A nanobody against a putative inactive receptor kinase from Triticinae

The target sequence: MADDTKSLILFLLLSSSSLCFGSESDILCLRSLQQSVIDPNSVLKSSWIFEYPREGYICPFIGVECWHPNENRVLSVHLHNLGLQGTFPQGLQHCSSMTHLDLSNNNFSGPIPDISWLNPYLTYLDLSYNNFSGEIPESIVNLEYLNVLNLQHN

The starting nanobody: QVQLQESGGGLVQPGGSLRLSCAASGDISSFDIVGWYRQAPGHQRELVAVKINERATRYTESVKGRFTISRDNARKMVYLQMNSLKPEDTAVYYCNAIKWVRVDGDYHAERYWGQGTQVTVSS

Backbone model:
């Protein structure tokens, strides 16, 4: 009986150890992104199915790559040319391990917000060919490891 | 055919050091991201260290200050220097590499894994 309690506590700790690798956070990232965008072609609605969670179930989602295919930890989000609309999807702040973000060639609008909350290891950011408006936020300099930054045609 | 092979694992006392090596062979010129994972019995595989590009390196919290990842692109080698080893570092260590490829205008990750090398830290 006591050993069963220790085993349950260890199991719960292992299940909730997402802070280092962000699995619950990464699921929140993608769920919030899906909820905030306007998806006229139902691309995310048809692919991003959250009803039966299991290890790695977000990795086959359209536009999503994971660090390991059996773990819910997002490496990249590539949603190029999908007809998406709305404002910048702020749920992306929960993708703490993401290195690549591509939202190019969609119909996103409104200002590009303060993006200092994006993963400091982000190396690729493409927001080009959208309807974003306003000034480039000064916080862009906080993305120290950025190799590619495309903001043209907004 | 691309293969990753780890070496340098073994038995070590707490406080000791090991250097893991990962050799890449086969028909490949370079990797974009290199890293080390580990898996202890009964646990999920976890990220230990990753070199995302020339400037960006990430470590899991429990190894910061003790482990150092490095790479030698000319020799297609990846290293993990492990200092101040603790019993909780006991695991099979896997080398990982990622190459970004474009398929129909989208980036996709080609992932490569080694077979693993055992590290045992016991008092």
């Amino acid at each position: 009986m006591a050993d069963d309690t220790k085993s349950l506590i260890l199991f719960l700790l292992l299940s909730s150890s997402s802070l280092c690798f962000g699995s619950e956070s990464d699921i929140l990232c993608l769920r919030s992104l899906q909820q905030s965008v306007i998806d006229p072609n139902s691309v995310l609605k048809s692919s991003w199915i959250f009803e039966y969670p299991r290890e790695g179930y977000i990795c086959p989602f359209i536009g999503v790559e994971c660090w390991h295919p059996n773990e819910n930890r997002v490496l990249s989000v590539h949603l190029h040319n999908l007809g998406l609309q709305g404002t910048f999807p702020q749920g992306l702040q929960h993708c703490s391990s993401m290195t690549h973000l591509d939202l190019s060639n969609n119909n996103f609008s409104g200002p590009i917000p303060d993006i200092s909350w994006l993963n400091p290891y982000l190396t690729y950011l493409d927001l080009s060919y959208n309807n974003f408006s306003g000034e480039i936020p000064e916080s862009i300099v906080n993305l120290e490891y950025l190799n590619v930054l495309n903001l043209q045609h907004n | 055919q691309v293969q990753l092979q780890e070496s340098g694992g073994g038995l070590v006392q707490p406080g000791g050091s090991l250097r893991l090596s990962c050799a890449a062979s086969g028909d490949i010129s370079s990797f974009d991201i290199v890293g080390w994972y580990r898996q202890a019995p009964g646990h999920q595989r976890e990220l230990v260290a990753v070199k995302i590009n020339e400037r960006a390196t990430r470590y899991t919290e429990s190894v910061k200050g003790r482990f150092t990842i490095s790479r030698d692109n000319a020799r297609k080698m990846v290293y993990l220097q492990m200092n101040s080893l603790k019993p909780e570092d006991t695991a099979v260590y896997y080398c990982n590499a990622i190459k970004w490829v474009r398929v129909d205008g989208d980036y996709h990750a080609e992932r490569y894994w080694g077979q693993g090398t055992q590290v045992t830290v016991s008092s």

The site combined target strands carrying Glu65, Leu75, His78, His100 and Tyr124 with loops carrying Trp67, Tyr121 and Tyr145. The nanobody's CDR3 lay across the strands, CDR2 met the loop tyrosines, and CDR1 touched Trp67. Numbering is sequential along each chain, rather than following an antibody scheme. All structures and binding changes here were predicted by computation, not observed. Each design was made from the parent sequence, meaning the best so far, and compared with it.

The first design was I52V+A56V, in CDR2. Ile52 had rested against the target's Thr99 and Tyr121, and Ala56 against its Tyr145. Predicted binding fell far below that of the parent sequence. The model could not place the nanobody reliably, so contacts offered no explanation.

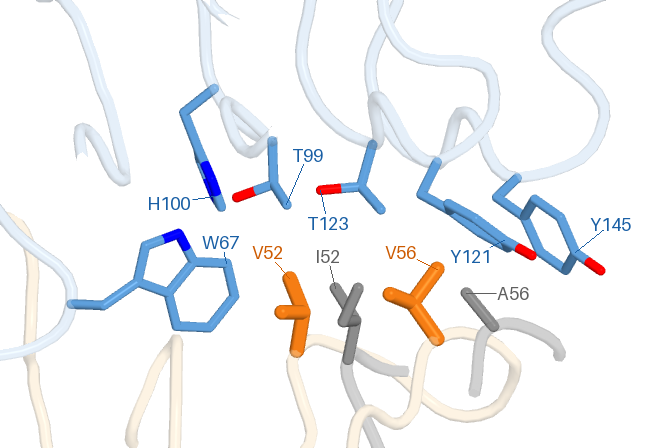
I52V+A56V near the target's Thr99, Tyr121 and Tyr145, with old side chains gray, new ones orange and target residues blue. Here and below, any dashes link polar atoms that lie close in one sampled model; some don't hold up in repeat predictions, and the text doesn't count them.

Next came R58D+Y107L+R111H. Arg58 had touched the target's Tyr121 and Tyr107 its His78 and Tyr124, while Arg111 had bonded to its Glu65 and Cys66 backbone. This was predicted to be a superior binder, and became the parent sequence. Asp58 kept Tyr121 and added hydrogen bonds to the target's Ser18 and Leu19 backbone, Leu107 kept both partners, and His111 gave up a salt bridge. The short carboxylate, a good hydrogen-bond acceptor, may have helped, though no swap was isolated.

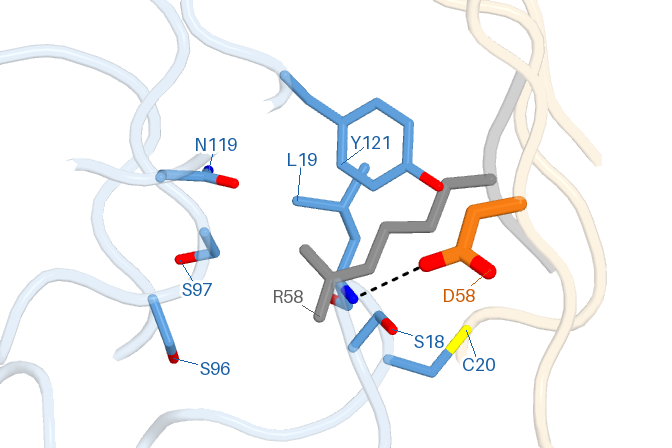
R58D with the target's Ser18, Leu19 and Tyr121.

In A56L+W100F, Ala56 had been lying against the target's Tyr121 and Tyr145, and CDR3's Trp100 against its Leu75, Ser76 and His100, with a hydrogen bond to the last. The computed verdict was a gain, and both swaps were kept. Leu56 offered the tyrosines more nonpolar surface, while Phe100 lost the hydrogen bond but also reached the target's His78. Better packing at either position could have been responsible.

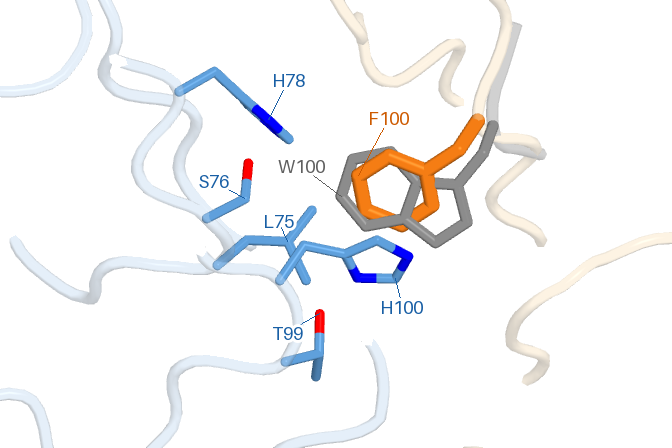
W100F with the target's Leu75, Ser76, His78 and His100.

L56Y+D58Y+F100T changed both of those residues again, along with Asp58, by then hydrogen-bonded to the target's Tyr121. By the model, affinity probably dropped steeply, and no trustworthy complex emerged. Two new tyrosines may have crowded CDR2, or threonine may have left the target's Leu75 patch poorly covered.

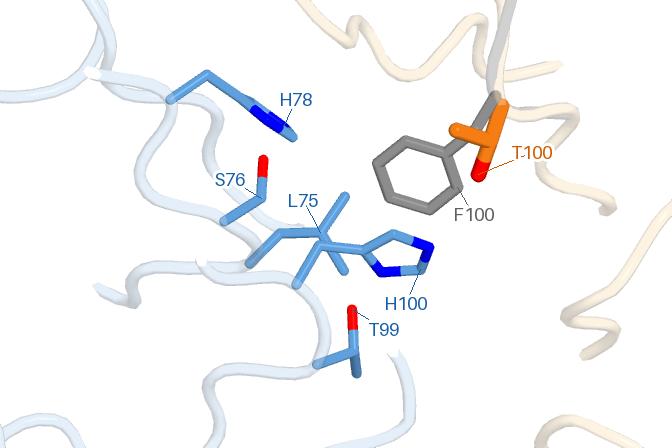
F100T, laid onto the earlier pose, with the target's Leu75 and His100.

R102P+D106T+E110Q lay wholly in CDR3. Arg102 had hydrogen-bonded to the target's Tyr124, Asp106 had touched its His80, and Glu110 had no lasting partner. The swaps conferred improved predicted binding and were carried forward. Pro102 and Gln110 stayed clear of the target, but Thr106 contacted His78 and His80 and hydrogen-bonded to the target's Asp102. A neutral hydroxyl plausibly suited that acidic neighbor better than another carboxylate, and proline may have stiffened the loop.

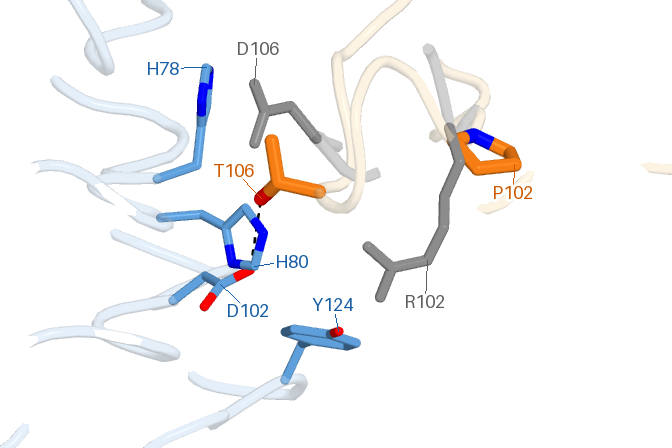
D106T+R102P near the target's His78, His80, Asp102 and Tyr124.

T106Y+L107P+Q110E replaced that threonine, along with Leu107, which leaned on the target's Tyr124, and the unengaged Gln110. The design fell below the parent sequence in predicted binding. Pro107 found contacts with the target's His78, His100 and Tyr124, but Tyr106 only grazed its Asp102. Losing the threonine's fit may have outweighed what proline added.

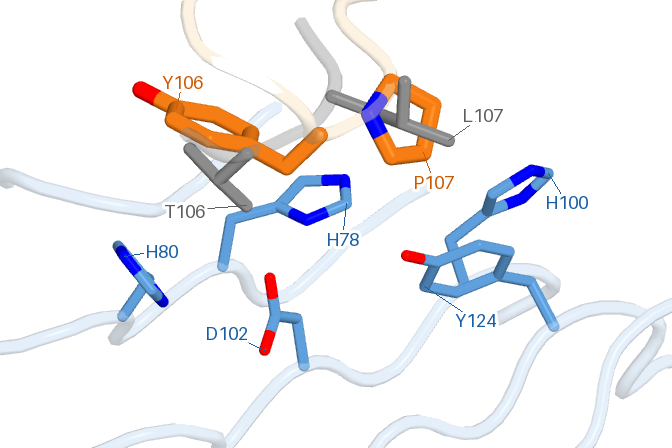
L107P+T106Y near the target's His78, His80, Asp102 and Tyr124.

D58R+L107I altered the binder's contacts with the target's Tyr121 and Tyr124, respectively. The model expected an inferior binder. Arg58 still touched Tyr121 but made no hydrogen bond, and although Ile107 added the target's His100, neighboring Thr106 slipped off its His78. Either loss might have mattered.

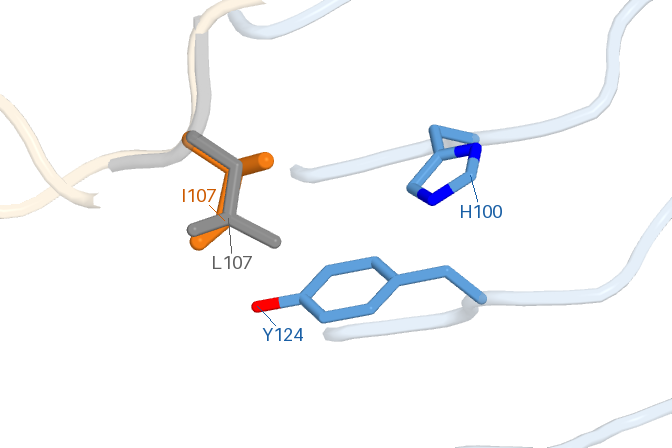
L107I with the target's His100 and Tyr124.

D58W+A109Y again swapped the aspartate bonded to the target's Tyr121, this time with Ala109, whose backbone bonded to its Glu65. The prediction came out as a loss. Trp58 lay against the target's Phe21 and Tyr121, and Tyr109 spread from Glu65 to His100, but both original hydrogen bonds disappeared and the binder's Phe100 left Leu75. The bulky rings seemed to displace useful contacts as they made their own.

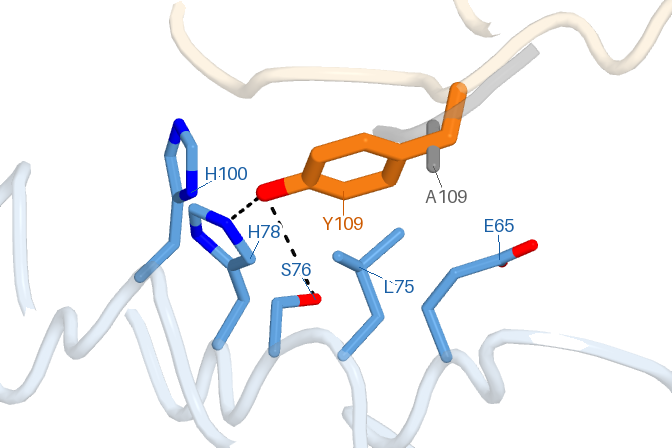
A109Y with the target's Glu65, Leu75, His78 and His100.

F100G+G105H+A109Y combined the same Ala109 swap with changes to Phe100, which covered the target's Leu75 and His100, and Gly105, which brushed its His80 and Asp102. Modelled affinity was far lower, with no dependable binding geometry. Glycine would have stripped the nonpolar cover from Leu75, though the other swaps could also have hurt.

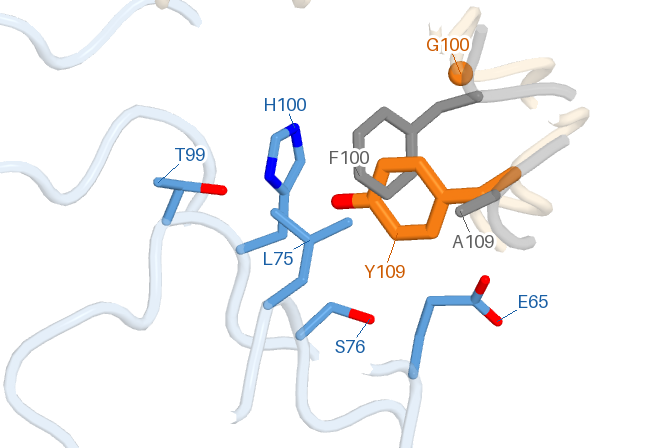
A109Y+F100G near the target's Glu65, Leu75 and His100.

I33L+F100T+D104S paired another Phe100 swap with changes to CDR1's Ile33, which touched the target's Trp67 and Thr99, and Asp104, which skimmed its His80. Predicted binding was greatly diminished. The nanobody docked differently, with Leu33 retaining only Trp67, Thr100 meeting Trp67 and Leu75, and Ser104 free. Threonine was perhaps too small to hold CDR3 in place.

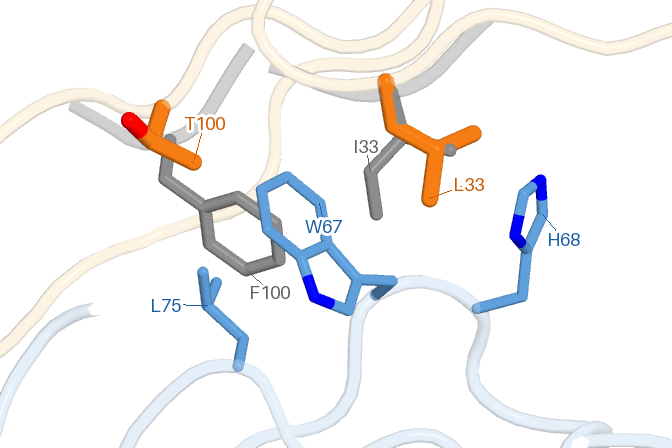
F100T+I33L, with the old binder laid onto the new pose, near the target's Trp67, His68 and Leu75.

R55T+F100D replaced Phe100 together with CDR2's Arg55, which lay along the target's Tyr145 and hydrogen-bonded to its Glu144 backbone. The design placed far behind the parent sequence in computed binding, and its orientation was uncertain. Burying a carboxylate against the target's Leu75 would be costly, and threonine lacked arginine's reach.

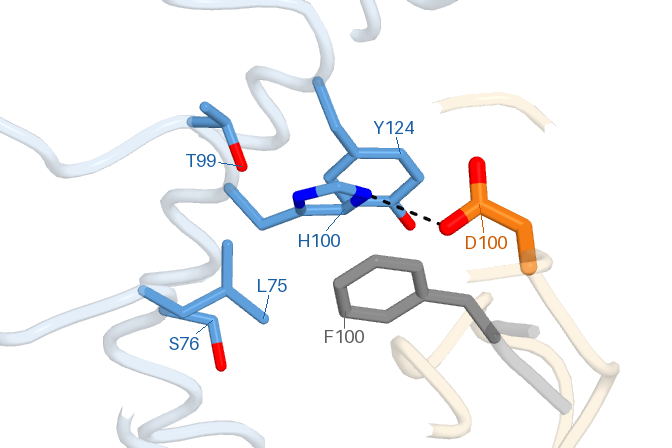
F100D with the target's Leu75, Ser76 and His100.

In E54D+V103R+H108R, neither Glu54 nor Val103 had held a steady contact, while CDR3's His108 had touched the target's His78. A superior binder was predicted, and it became the parent sequence. Asp54 and Arg103 remained unengaged, but Arg108 kept His78, hydrogen-bonded to it and formed a salt bridge with the target's Glu65. That long cationic side chain was the likeliest contributor, although it was never tested alone.

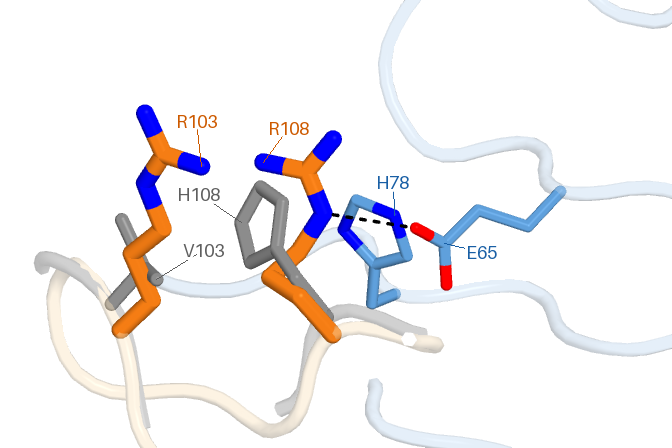
H108R+V103R near the target's Glu65 and His78.

N53Q+R55H+F100S changed Asn53, loosely beside the target's Thr123 and Asn147, along with Phe100 over its Leu75 and Arg55, now bonded to both its Glu144 backbone and Asn147. The computed result was a large loss, without a credible docked arrangement. Shortening the arginine and removing the ring may have weakened two anchors at once.

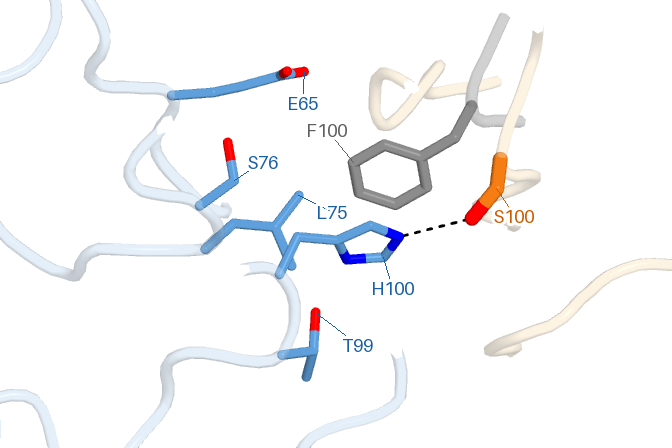
F100S with the target's Leu75, Ser76 and His100.

I33V+I52V+G105T involved Ile33 on the target's Trp67, Ile52 on its Tyr121 and Gly105 near its His80. According to the model, affinity probably fell sharply. Both valines kept their partners and Thr105 hydrogen-bonded to His80, while Thr106 lost the target's His78. These modest contact changes did not explain so large a drop.

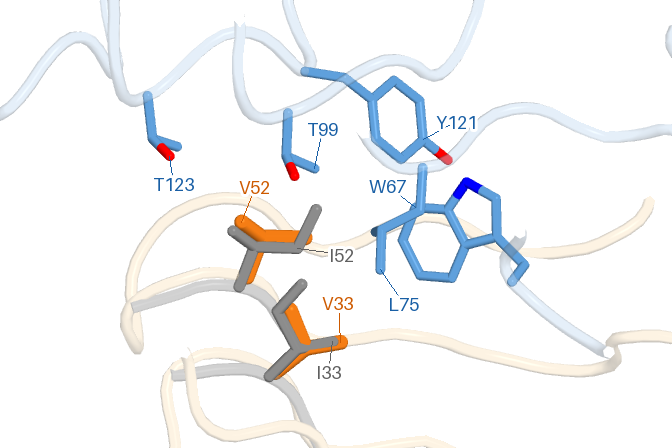
I52V+I33V near the target's Trp67, Thr99 and Tyr121.

N53Y+R55P+G105L swapped the lightly engaged Asn53 and Gly105, plus Arg55 with its hold on the target's Glu144, Tyr145 and Asn147. It gave much weaker predicted binding. Tyr53 met the target's Thr123 and Tyr145, and Leu105 touched its His80, which Thr106 lost. Pro55 kept Tyr145 but could donate neither of arginine's hydrogen bonds, a plausible part of the cost.

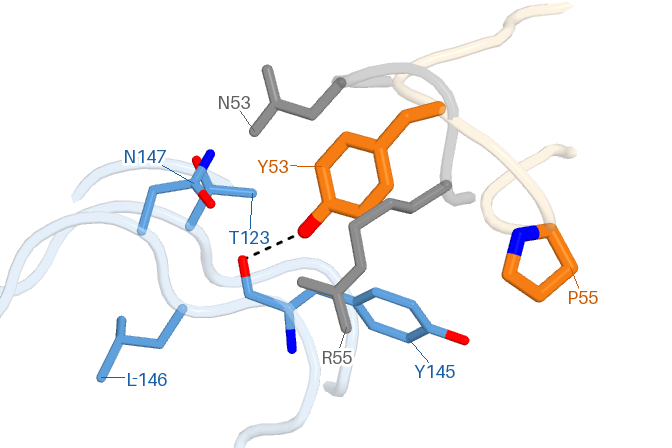
N53Y+R55P, with the old binder laid onto the new pose, near the target's Thr123, Tyr145 and Asn147.

I52E+N53P+R108Y changed Ile52 on the target's Tyr121, the adjacent Asn53, and Arg108 at its Glu65 and His78. The design ranked far below the parent sequence in the prediction, and no convincing complex formed. Charge at a nonpolar contact, a proline-constrained CDR2 and removal of the salt bridge were all possible causes.

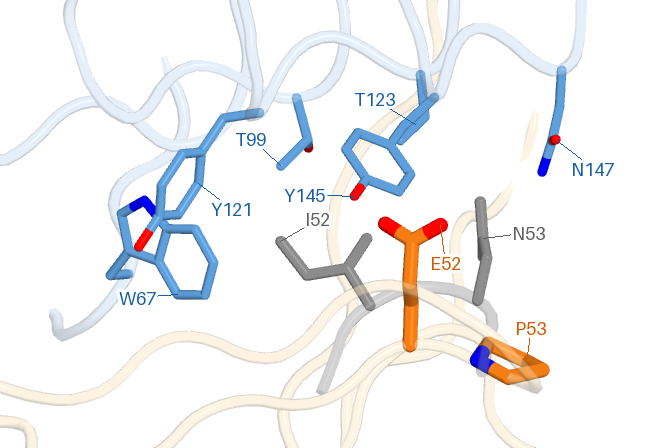
I52E+N53P, laid onto the earlier pose, near the target's Trp67, Tyr121 and Tyr145.

L56F+F100S+R108Y replaced Leu56, nestled among the target's Pro120, Tyr121 and Tyr145, together with Phe100 over its Leu75 and the salt-bridging Arg108. A much inferior binder was expected. The nanobody shifted: Phe56 lost Tyr121, Ser100 made only a hydrogen bond to the target's His100, and Tyr108 merely touched its His78. Nonpolar cover and charge pairing went together, and probably both counted.

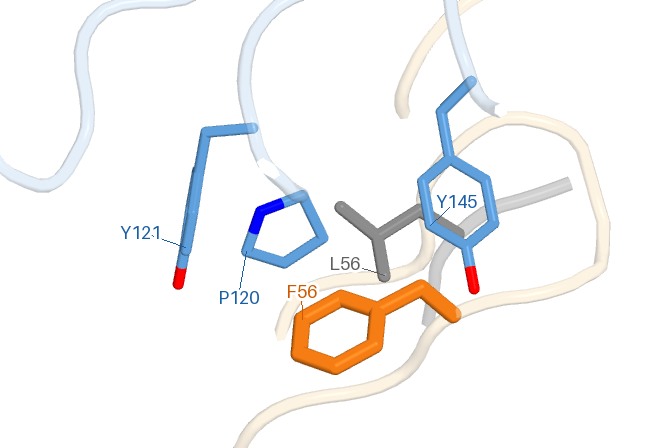
L56F with the target's Pro120, Tyr121 and Tyr145.

I33V+F100L+D104Y altered Ile33 at the target's Trp67, Phe100 at its Leu75 and His100, and Asp104 at the edge of its His80. The model's verdict was a heavy loss, with no reliable placement. Leucine preserved hydrophobicity, so a flat ring may matter at position 100, though the accompanying swaps clouded that inference.

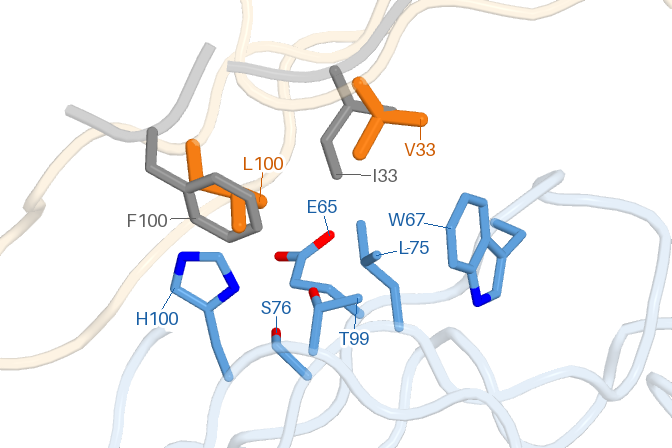
F100L+I33V near the target's Trp67, Leu75 and His100.

The best design overall was the one completed by E54D+V103R+H108R, which also carried R58D+Y107L+R111H, A56L+W100F and R102P+D106T+E110Q. It had a confidently modelled interface and was predicted to bind far better than the starting nanobody.

Its sequence: QVQLQESGGGLVQPGGSLRLSCAASGDISSFDIVGWYRQAPGHQRELVAVKINDRLTDYTESVKGRFTISRDNARKMVYLQMNSLKPEDTAVYYCNAIKFVPRDGTLRAQHYWGQGTQVTVSS

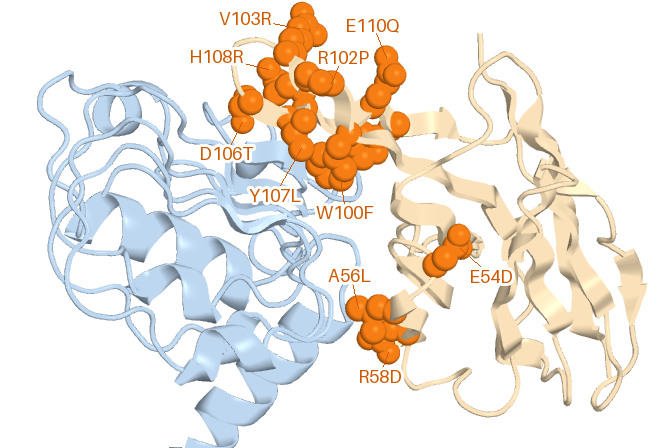
The whole final complex, with the target pale blue, the binder pale orange and side chains that differ from the start as orange spheres.

Because swaps always came in groups, the lessons for individual positions remain inferences. In CDR3, the predictions favor an aromatic ring at 100 over the target's Leu75 and His100, a small hydroxyl at 106 beside its Asp102, leucine at 107 against its Tyr124, and a small residue at 109 whose backbone can reach its Glu65. Arginine at 108 suits both Glu65 and His78. In CDR2, they favor isoleucine at 52 and leucine at 56 against the target's loop tyrosines, aspartate at 58 to hydrogen-bond with its Tyr121, and arginine at 55 to reach its Glu144 backbone and Asn147. Ile33 and Val50 provide nonpolar cover for the target's Trp67.

The predictions argue against nonaromatic residues at 100, trimming Ile33 or Ile52, shortening Arg55, and enlarging Gly105 or Ala109. Extra rings in place of Leu56, Asp58, Thr106 or Arg108 also appeared only in designs with weaker predicted binding, even when they brought new contacts.